Nanobody variants against an NADPH-dependent FMN reductase-like protein

A helical proline sits at the centre of this site, presenting its nonpolar ring amid a surface rich in charged side chains. It belongs to the target, an NADPH-dependent FMN reductase-like domain-containing protein from Pseudomonadota. All structures and binding effects described here come from computation, not from measurement.

Target sequence: MSSFKIAVIVGSTRRESINRKFAEALAKLGGDKMTFTFPRIDDLPLYNQDDEGNLAPSVVRFKSEIAAADGLLFVTPEHSRSIPAALKNAIDWGARPWGKNSWTGKIAAVTGTSGGVISTALAQQHLRQILGAQGVTLTGGEAYILFKPDLIDAQGNFTSDDTKKFLKGFLDQLAGLVGKHKN

Starting nanobody: DVQLVESGGGLVQPGGSLRLSCAASGFTFSDYEMGWFRQAPGKEREFIGAISSSGSRTWYAYSEKGRFTISRDNSKNTLYLQMNSLRPEDTAVYYCAAEREPRGTDRYEAYWGQGTLVTVSS

Modelled complex:
């Protein structure tokens, strides 16, 4: 049984971000069907069309990691009711140069967490529009997760059986769609 | 003038090993993150792995983990790539690269080497 390679794009660049913790817990929960990598976005230069003729090593690395993945999982905080600047920058680089769009044809799922009741819903809606324009096929369903202090224990596991069941179903949808696409 | 010069490439049989070196000059090596990349004929350049400026952290492409090891010696301004269990699919031109360690929005600087050819064939 082969494991699907999933690149997890975490929109926060902070080392101790709640979306990073959430993404790592998701990776543990989905580890029976998927193997996860975490491409950095904090080292990408600000997108500039003038630099497309001589891509920075970090950009080449990022695009290579996306190309190697069977599917994508975006885990985003919400900044100014949208996705973070660093995440938008990563998406812009992945889409360029023209004719070398790394996103097109990829399967992805979108989620995120915050301490507020919006739970990154507006960022996720923007992200769905952005990824759709890049030719990404997104899983159905939505995952808006409120980050409470006890969501994830000290070992990095979700504490609630209901939460595990919901998120496992969410991850299984991603694995299922990736499996159909690879076929 | 900045230079990154790869060496150690050549012909090797499947299952063999090679150690590539990248000699750096013209900049403060210890301020830069270093990476290894490769490009096979007709393909896009792909990431192999990277190492932080101090050498304390490494990152690898998923498919290369376990076979390839990146290291650096800041006292010799040299980056290394140890490649084991080589396969015909590893045939490519191998490039080293340097990029300034992320420090917010201050000046971006990056450099590429010219490459060294590795051929894995029986």
């Amino acid at each position: 049984m082969s494991s699907f390679k999933i690149a997890v794009i975490v929109g926060s660049t902070r080392r101790e971000s709640i979306n990073r913790k959430f993404a790592e817990a998701l990776a543990k929960l989905g580890g029976d069907k998927m193997t996860f990598t975490f491409p950095r976005i904090d080292d990408l230069p600000l997108y500039n069309q003038d630099d497309e003729g001589n891509l920075a090593p970090s950009v080449v690395r990022f695009k290579s990691e996306i190309a190697a993945a069977d599917g994508l999982l975006f885990v985003t905080p919400e900044h100014s009711r949208s996705i973070p600047a660093a995440l938008k920058n990563a998406i812009d680089w992945g889409a360029r140069p023209w004719g070398k769009n790394s996103w097109t044809g990829k399967i992805a799922a979108v989620t995120g967490t915050s301490g507020g009741v919006i739970s990154t819903a507006l960022a996720q809606q923007h992200l769905r529009q952005i990824l759709g324009a890049q030719g990404v096929t997104l899983t159905g369903g939505e995952a808006y997760i409120l980050f409470k202090p006890d969501l994830i224990d000290a070992q990095g596991n979700f504490t609630s059986d209901d939460t595990k069941k919901f998120l496992k179903g969410f991850l299984d949808q991603l694995a299922g769609l990736v499996g159909k696409h690879k076929n | 003038d900045v230079q990154l010069v790869e060496s150690g490439g050549g012909l090797v049989q499947p299952g063999g090993s090679l150690r590539l070196s990248c000699a750096a000059s013209g900049f403060t090596f210890s301020d830069y993150e270093m990476g290894w990349f490769r490009q096979a004929p007709g393909k896009e350049r792909e990431f192999i792995g990277a190492i932080s400026s101090s050498g304390s952290r490494t990152w690898y492409a998923y498919s290369e983990k376990g076979r390839f090891t990146i290291s650096r010696d800041n006292s010799k301004n040299t980056l290394y790539l140890q490649m084991n269990s080589l396969r015909p699919e590893d045939t490519a031109v191998y490039y080293c690269a340097a990029e300034r360690e992320p420090r917010g929005t201050d000046r971006y600087e990056a450099y590429w080497g010219q490459g060294t050819l590795v051929t894995v064939s029986s």

Numbering runs sequentially along each chain and follows no antibody scheme. In the starting model, that proline, P57, lies against the binder's framework residues F37 and W112 and its CDR3 residues A97, E99 and A110. The target's R40 meets E33 of CDR1 and W59 of CDR2. Each step is compared with the baseline, meaning the best design up to that point.

1. What does Y111->L do in the binder's CDR3, where the tyrosine only grazes the target's P57? The substitution is predicted to be strongly deleterious, and the baseline stands. The variant has no reliably modelled binding mode. So slight a contact does not explain the loss, though a large aromatic ring here may help to shape the loop.

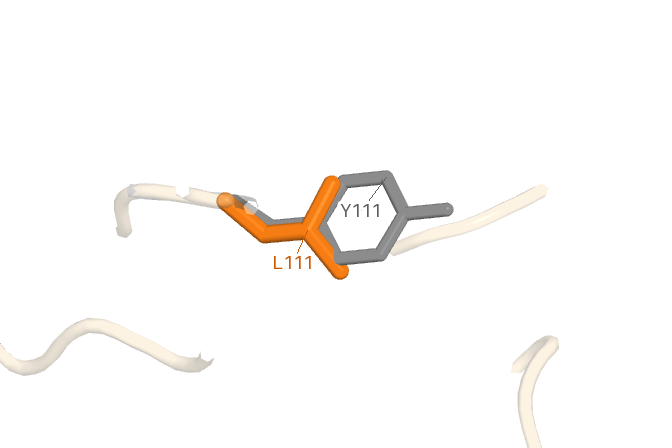
Y111->L is overlaid on the baseline's pose, with the old side chain gray and the new one orange; target residues, blue in the close-ups, are too distant to appear. The close-ups each come from a single predicted structure, whose polar contacts are dashed; the text counts only contacts that most of the models share.

2. How does E99->R fare, replacing a CDR3 glutamate that lies near the target's D43, rests on P57 and S58, and hydrogen-bonds to the side chain and backbone of S58? It is predicted to be highly deleterious, so E99 stays. No dependable complex emerges. A positive charge might seem to suit D43, but arginine is longer and donates hydrogen bonds where glutamate accepts them, so it probably cannot keep the hold on S58.

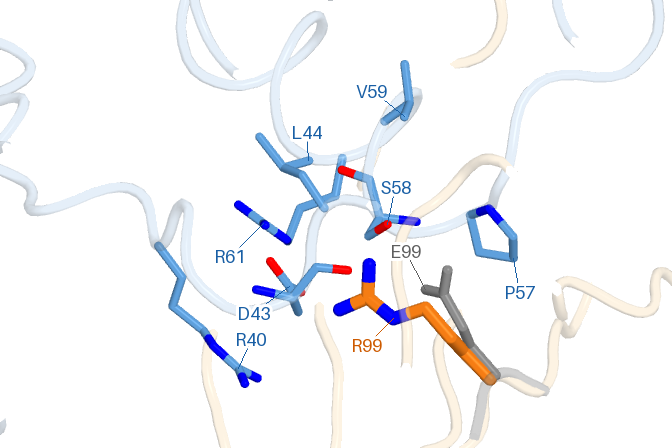
E99->R is set on the baseline's pose among target residues including D43, P57, S58 and R61.

3. What about Y111->R, which puts a charge where the CDR3 tyrosine brushes the target's P57? The effect is predicted to be strongly deleterious, leaving the baseline unchanged. The binder's placement becomes uncertain. With both leucine and arginine faring badly, the likelier cause is loss of the ring and not the added charge.

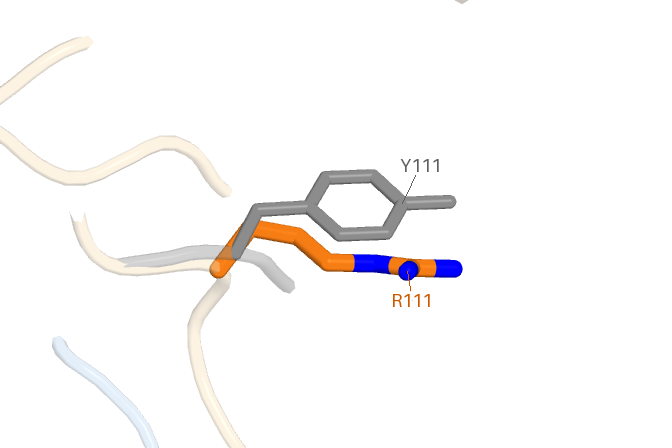
Y111->R is overlaid on the baseline's pose, with no target residue near enough to draw.

4. What follows from E33->F + E101->K + Y108->T? In CDR1, E33 forms a salt bridge with the target's R40 while sitting near the like-charged D43. In CDR3, E101 has no steady partner, and Y108 lies against the target's P45 and A56. The combination is predicted to be beneficial and becomes the baseline. K101 now hydrogen-bonds to the backbone of the target's L44, whereas F33 only skims R40, T108 only skims P45, and the binder's W59 loses its packing with R40. The new bond and reduced negative charge near an acidic surface may outweigh those losses, but this step cannot apportion the credit.

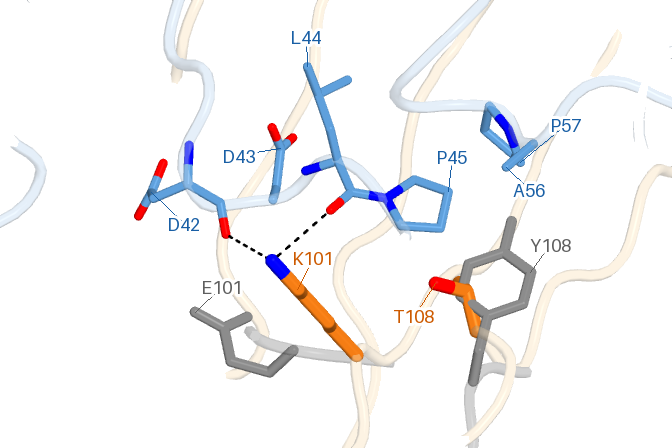
Y108->T and E101->K appear with target residues including D43, L44, P45 and A56.

5. How does CDR3 respond to K101->P + T108->V + Y111->F? K101 bonds to the target's L44 backbone, while T108 and Y111 lightly touch P45 and P57, respectively. This set is predicted to be severely deleterious and is dropped. The model gives no trustworthy arrangement for it. Proline lacks lysine's amine and constrains the backbone, which makes it a plausible cause, although the other substitutions may contribute.

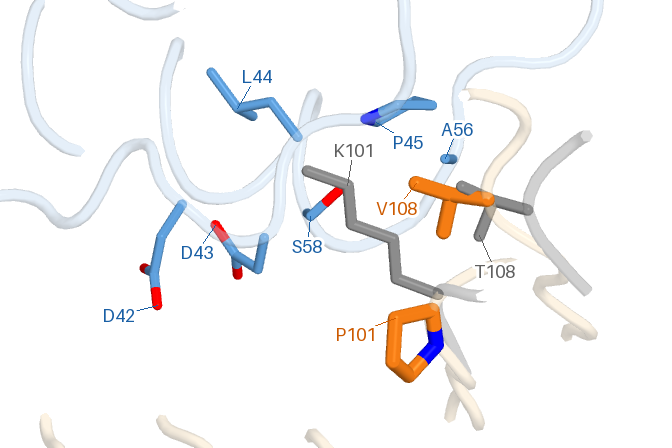
K101->P and T108->V are placed on the baseline's pose near the target's D43, L44, P45 and A56.

6. Where does E99->Y + K101->N + R107->H lead? Of these CDR3 residues, E99 engages the target's P57 and S58, K101 bonds to L44, and R107 has no consistent contact. Together the substitutions are predicted to be strongly deleterious, and none is kept. New contacts cannot be assigned with confidence. A bulky tyrosine may disrupt the bonds to S58, and asparagine may be too short to reach L44, but neither effect is isolated.

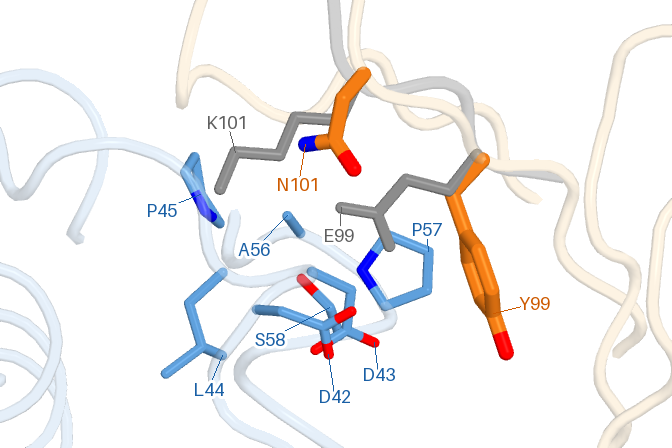
E99->Y and K101->N are laid onto the baseline's pose beside the target's D43, L44, P57 and S58.

7. What comes of D106->T + T108->S + Y111->W, also in CDR3? D106 has no steady partner, T108 grazes the target's P45, and Y111 grazes P57. The step is predicted to be beneficial, and all three substitutions enter the baseline. T106 nestles against the target's L46, and their backbones share a hydrogen bond. S108 lightly touches P45 and A56, W111 makes no lasting target contact, and the binder's unchanged R107 now forms a salt bridge with the target's D51. Removing an aspartate may let the loop settle along this acidic stretch, though the separate contributions are unknown.

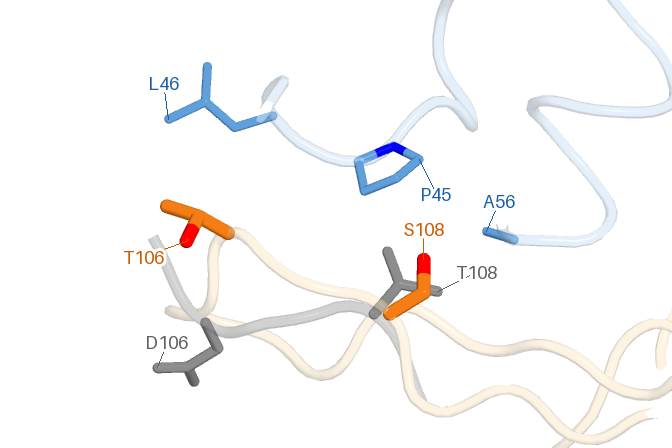
D106->T and T108->S are shown with the target's P45, L46 and A56.

8. What happens with Y32->F + R107->S + E109->D? Neither Y32 in CDR1 nor E109 in CDR3 steadily touches the target, but R107 lies against the target's D51 and pairs with its charge. The result is predicted to be highly deleterious, so the baseline holds. No clear docking geometry remains. Serine cannot replace the salt bridge, a likely cost, and the other substitutions could also alter the loops.

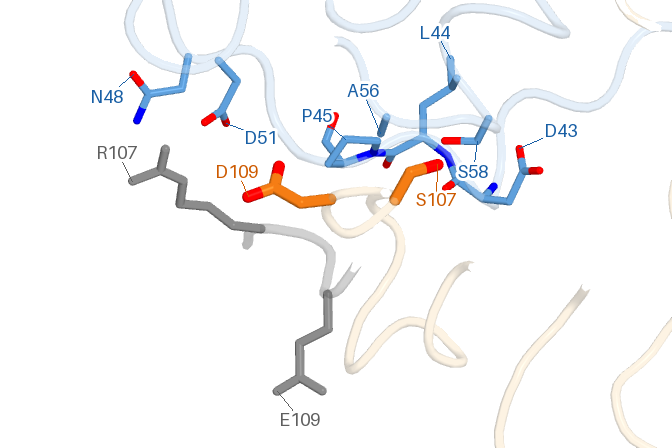
R107->S and E109->D are overlaid on the baseline's pose with target residues including P45, N48, D51 and S58.

9. And R107->Y alone, at the CDR3 arginine paired with the target's D51? It is predicted to be strongly deleterious, and arginine is retained. The variant cannot be placed reliably. Here the loss traces to one position, suggesting that it needs a positive charge on a long, flexible side chain, which tyrosine's bulk and hydroxyl cannot replace.

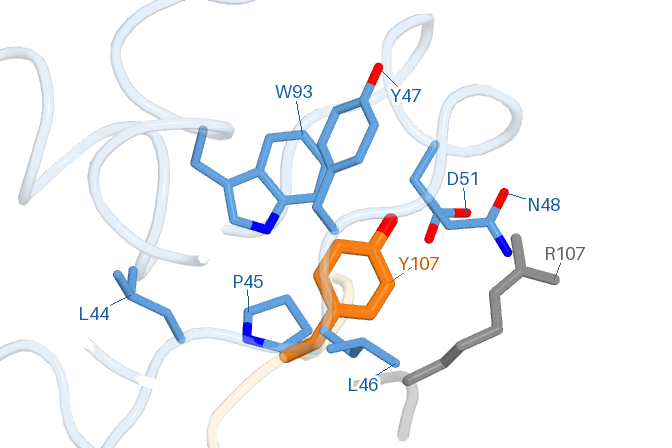
R107->Y is set on the baseline's pose near the target's L46, Y47, N48 and D51.

10. What is the effect of F33->L + R107->Y + A110->L? F33 in CDR1 skims the target's R40, while in CDR3, R107 pairs with D51 and A110 sits against P57. The trio is predicted to be severely deleterious and is set aside. It yields no convincing complex. R107->Y could account for this by itself, so whether L110 also crowds P57 remains open.

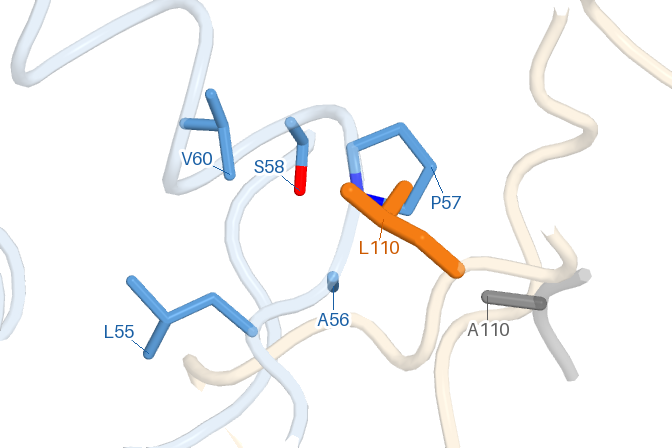
A110->L is laid onto the baseline's pose beside the target's L55, A56, P57, S58 and V60.

11. How does the design take D31->S, at a CDR1 residue with no steady target contact? This substitution is predicted to be strongly deleterious, and D31 stays. The modelled binding mode becomes unreliable, and the contacts offer no explanation.

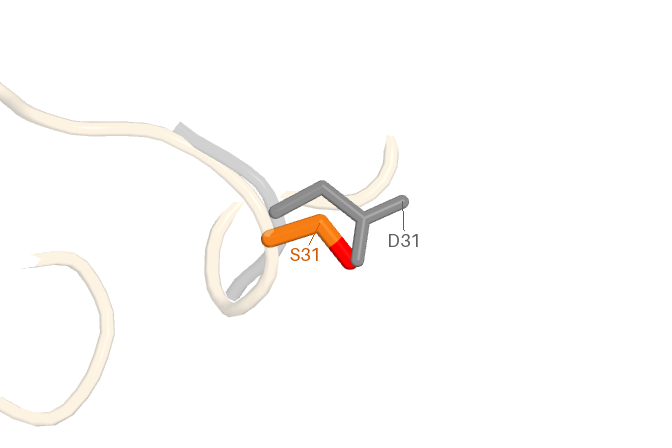
D31->S is overlaid on the baseline's pose, with no target residue within drawing range.

12. What does F33->L + A97->L + E99->D bring? F33 in CDR1 grazes the target's R40, A97 and E99 in CDR3 rest on P57, and E99 also bonds to S58. The combination is predicted to be highly deleterious and is not carried forward. Its position on the target is unresolved. Leucine may be too large beside P57, and aspartate may fall short of S58 despite keeping the charge, but these causes cannot be separated.

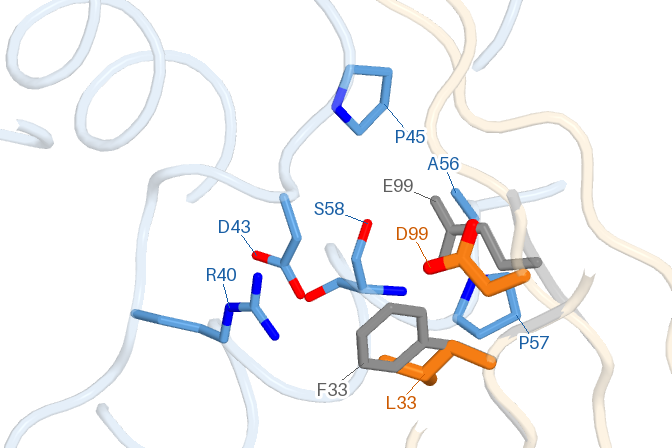
E99->D and F33->L are placed on the baseline's pose near the target's R40, D43, P57 and S58.

13. What of F33->E, which returns the starting residue to CDR1 where phenylalanine brushes the target's R40? It is predicted to be beneficial and gives a new baseline. E33 regains the salt bridge, and the binder's W59 again lies against R40. These contacts appear to outweigh repulsion from the target's nearby D43, which suggests that step 4 gained in spite of its phenylalanine.

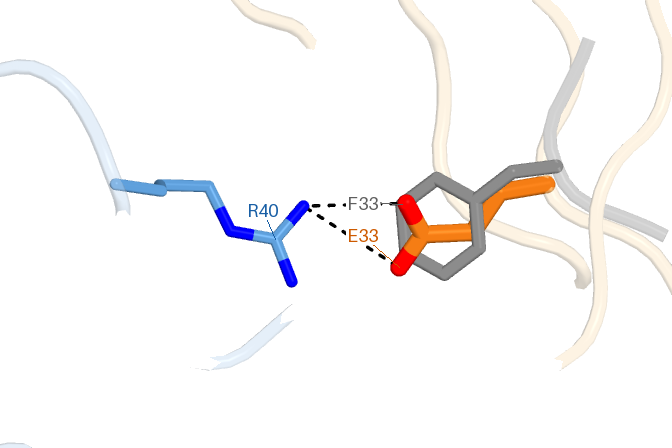
F33->E is shown with the target's R40.

14. How does E33->K compare, reversing the CDR1 charge that pairs with the target's R40 and lies near D43? The reversal is predicted to be strongly deleterious, so glutamate remains. There is no reliable structure to inspect. Lysine could in principle pair with D43, but it gives up the salt bridge and probably repels R40, which seems the more important neighbour.

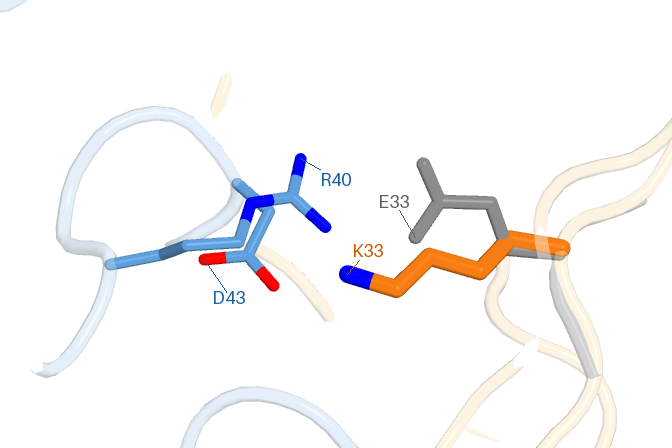
E33->K is set on the baseline's pose with the target's R40 and D43.

15. What results from T106->S, at the CDR3 threonine that rests on the target's L46 and bonds to its backbone? The change is predicted to be neutral, and the baseline keeps threonine. S106 preserves both the packing and the bond between backbones, so the threonine methyl group apparently adds little.

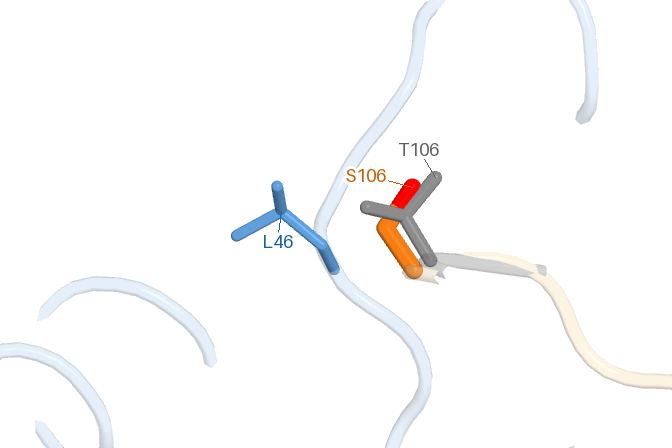
T106->S appears beside the target's L46.

The best design overall is the one from step 13: DVQLVESGGGLVQPGGSLRLSCAASGFTFSDYEMGWFRQAPGKEREFIGAISSSGSRTWYAYSEKGRFTISRDNSKNTLYLQMNSLRPEDTAVYYCAAERKPRGTTRSEAWWGQGTLVTVSS

It differs from the start by E101->K + D106->T + Y108->S + Y111->W, a set predicted to be strongly beneficial. Its interface is modelled with confidence, and the binder's R107 forms salt bridges with both D50 and D51 of the target.

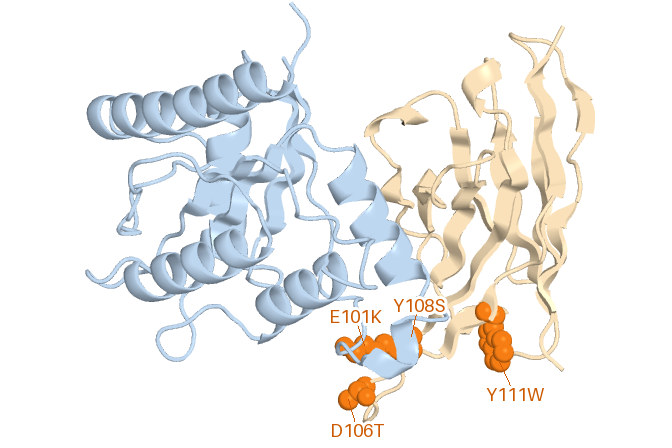
The whole final complex is shown with the target pale blue, the binder pale orange and the side chains that differ from the start as orange spheres.

What, then, does this target want from a binder? The predictions favor close nonpolar packing around its P57, supplied by the binder's aromatic F37 and W112 and small A97 and A110. Around that centre they favor glutamate at binder position 99 for the target's S58, glutamate at 33 with W59 alongside for R40, and arginine at 107 for D50 and D51. The better designs also bond to the target's loop backbone, reaching L44 with lysine at 101 and L46 with threonine or serine at 106. Framework contacts, never varied here, complete the modelled interface: the binder's E44 with K100, R45 with V60, F47 with R61 and S64, and Y62 with the strand residues K5, T35 and T37.

The predictions disfavor a positive charge at binder positions 33 and 99, and the loss of arginine at 107. Proline at 101 and leucine at 97 or 110 are suspect, though they appear only in combinations. Positions with little or no target contact also call for care, since the predictions favor keeping aspartate at 31 and a large aromatic residue, tyrosine or tryptophan, at 111.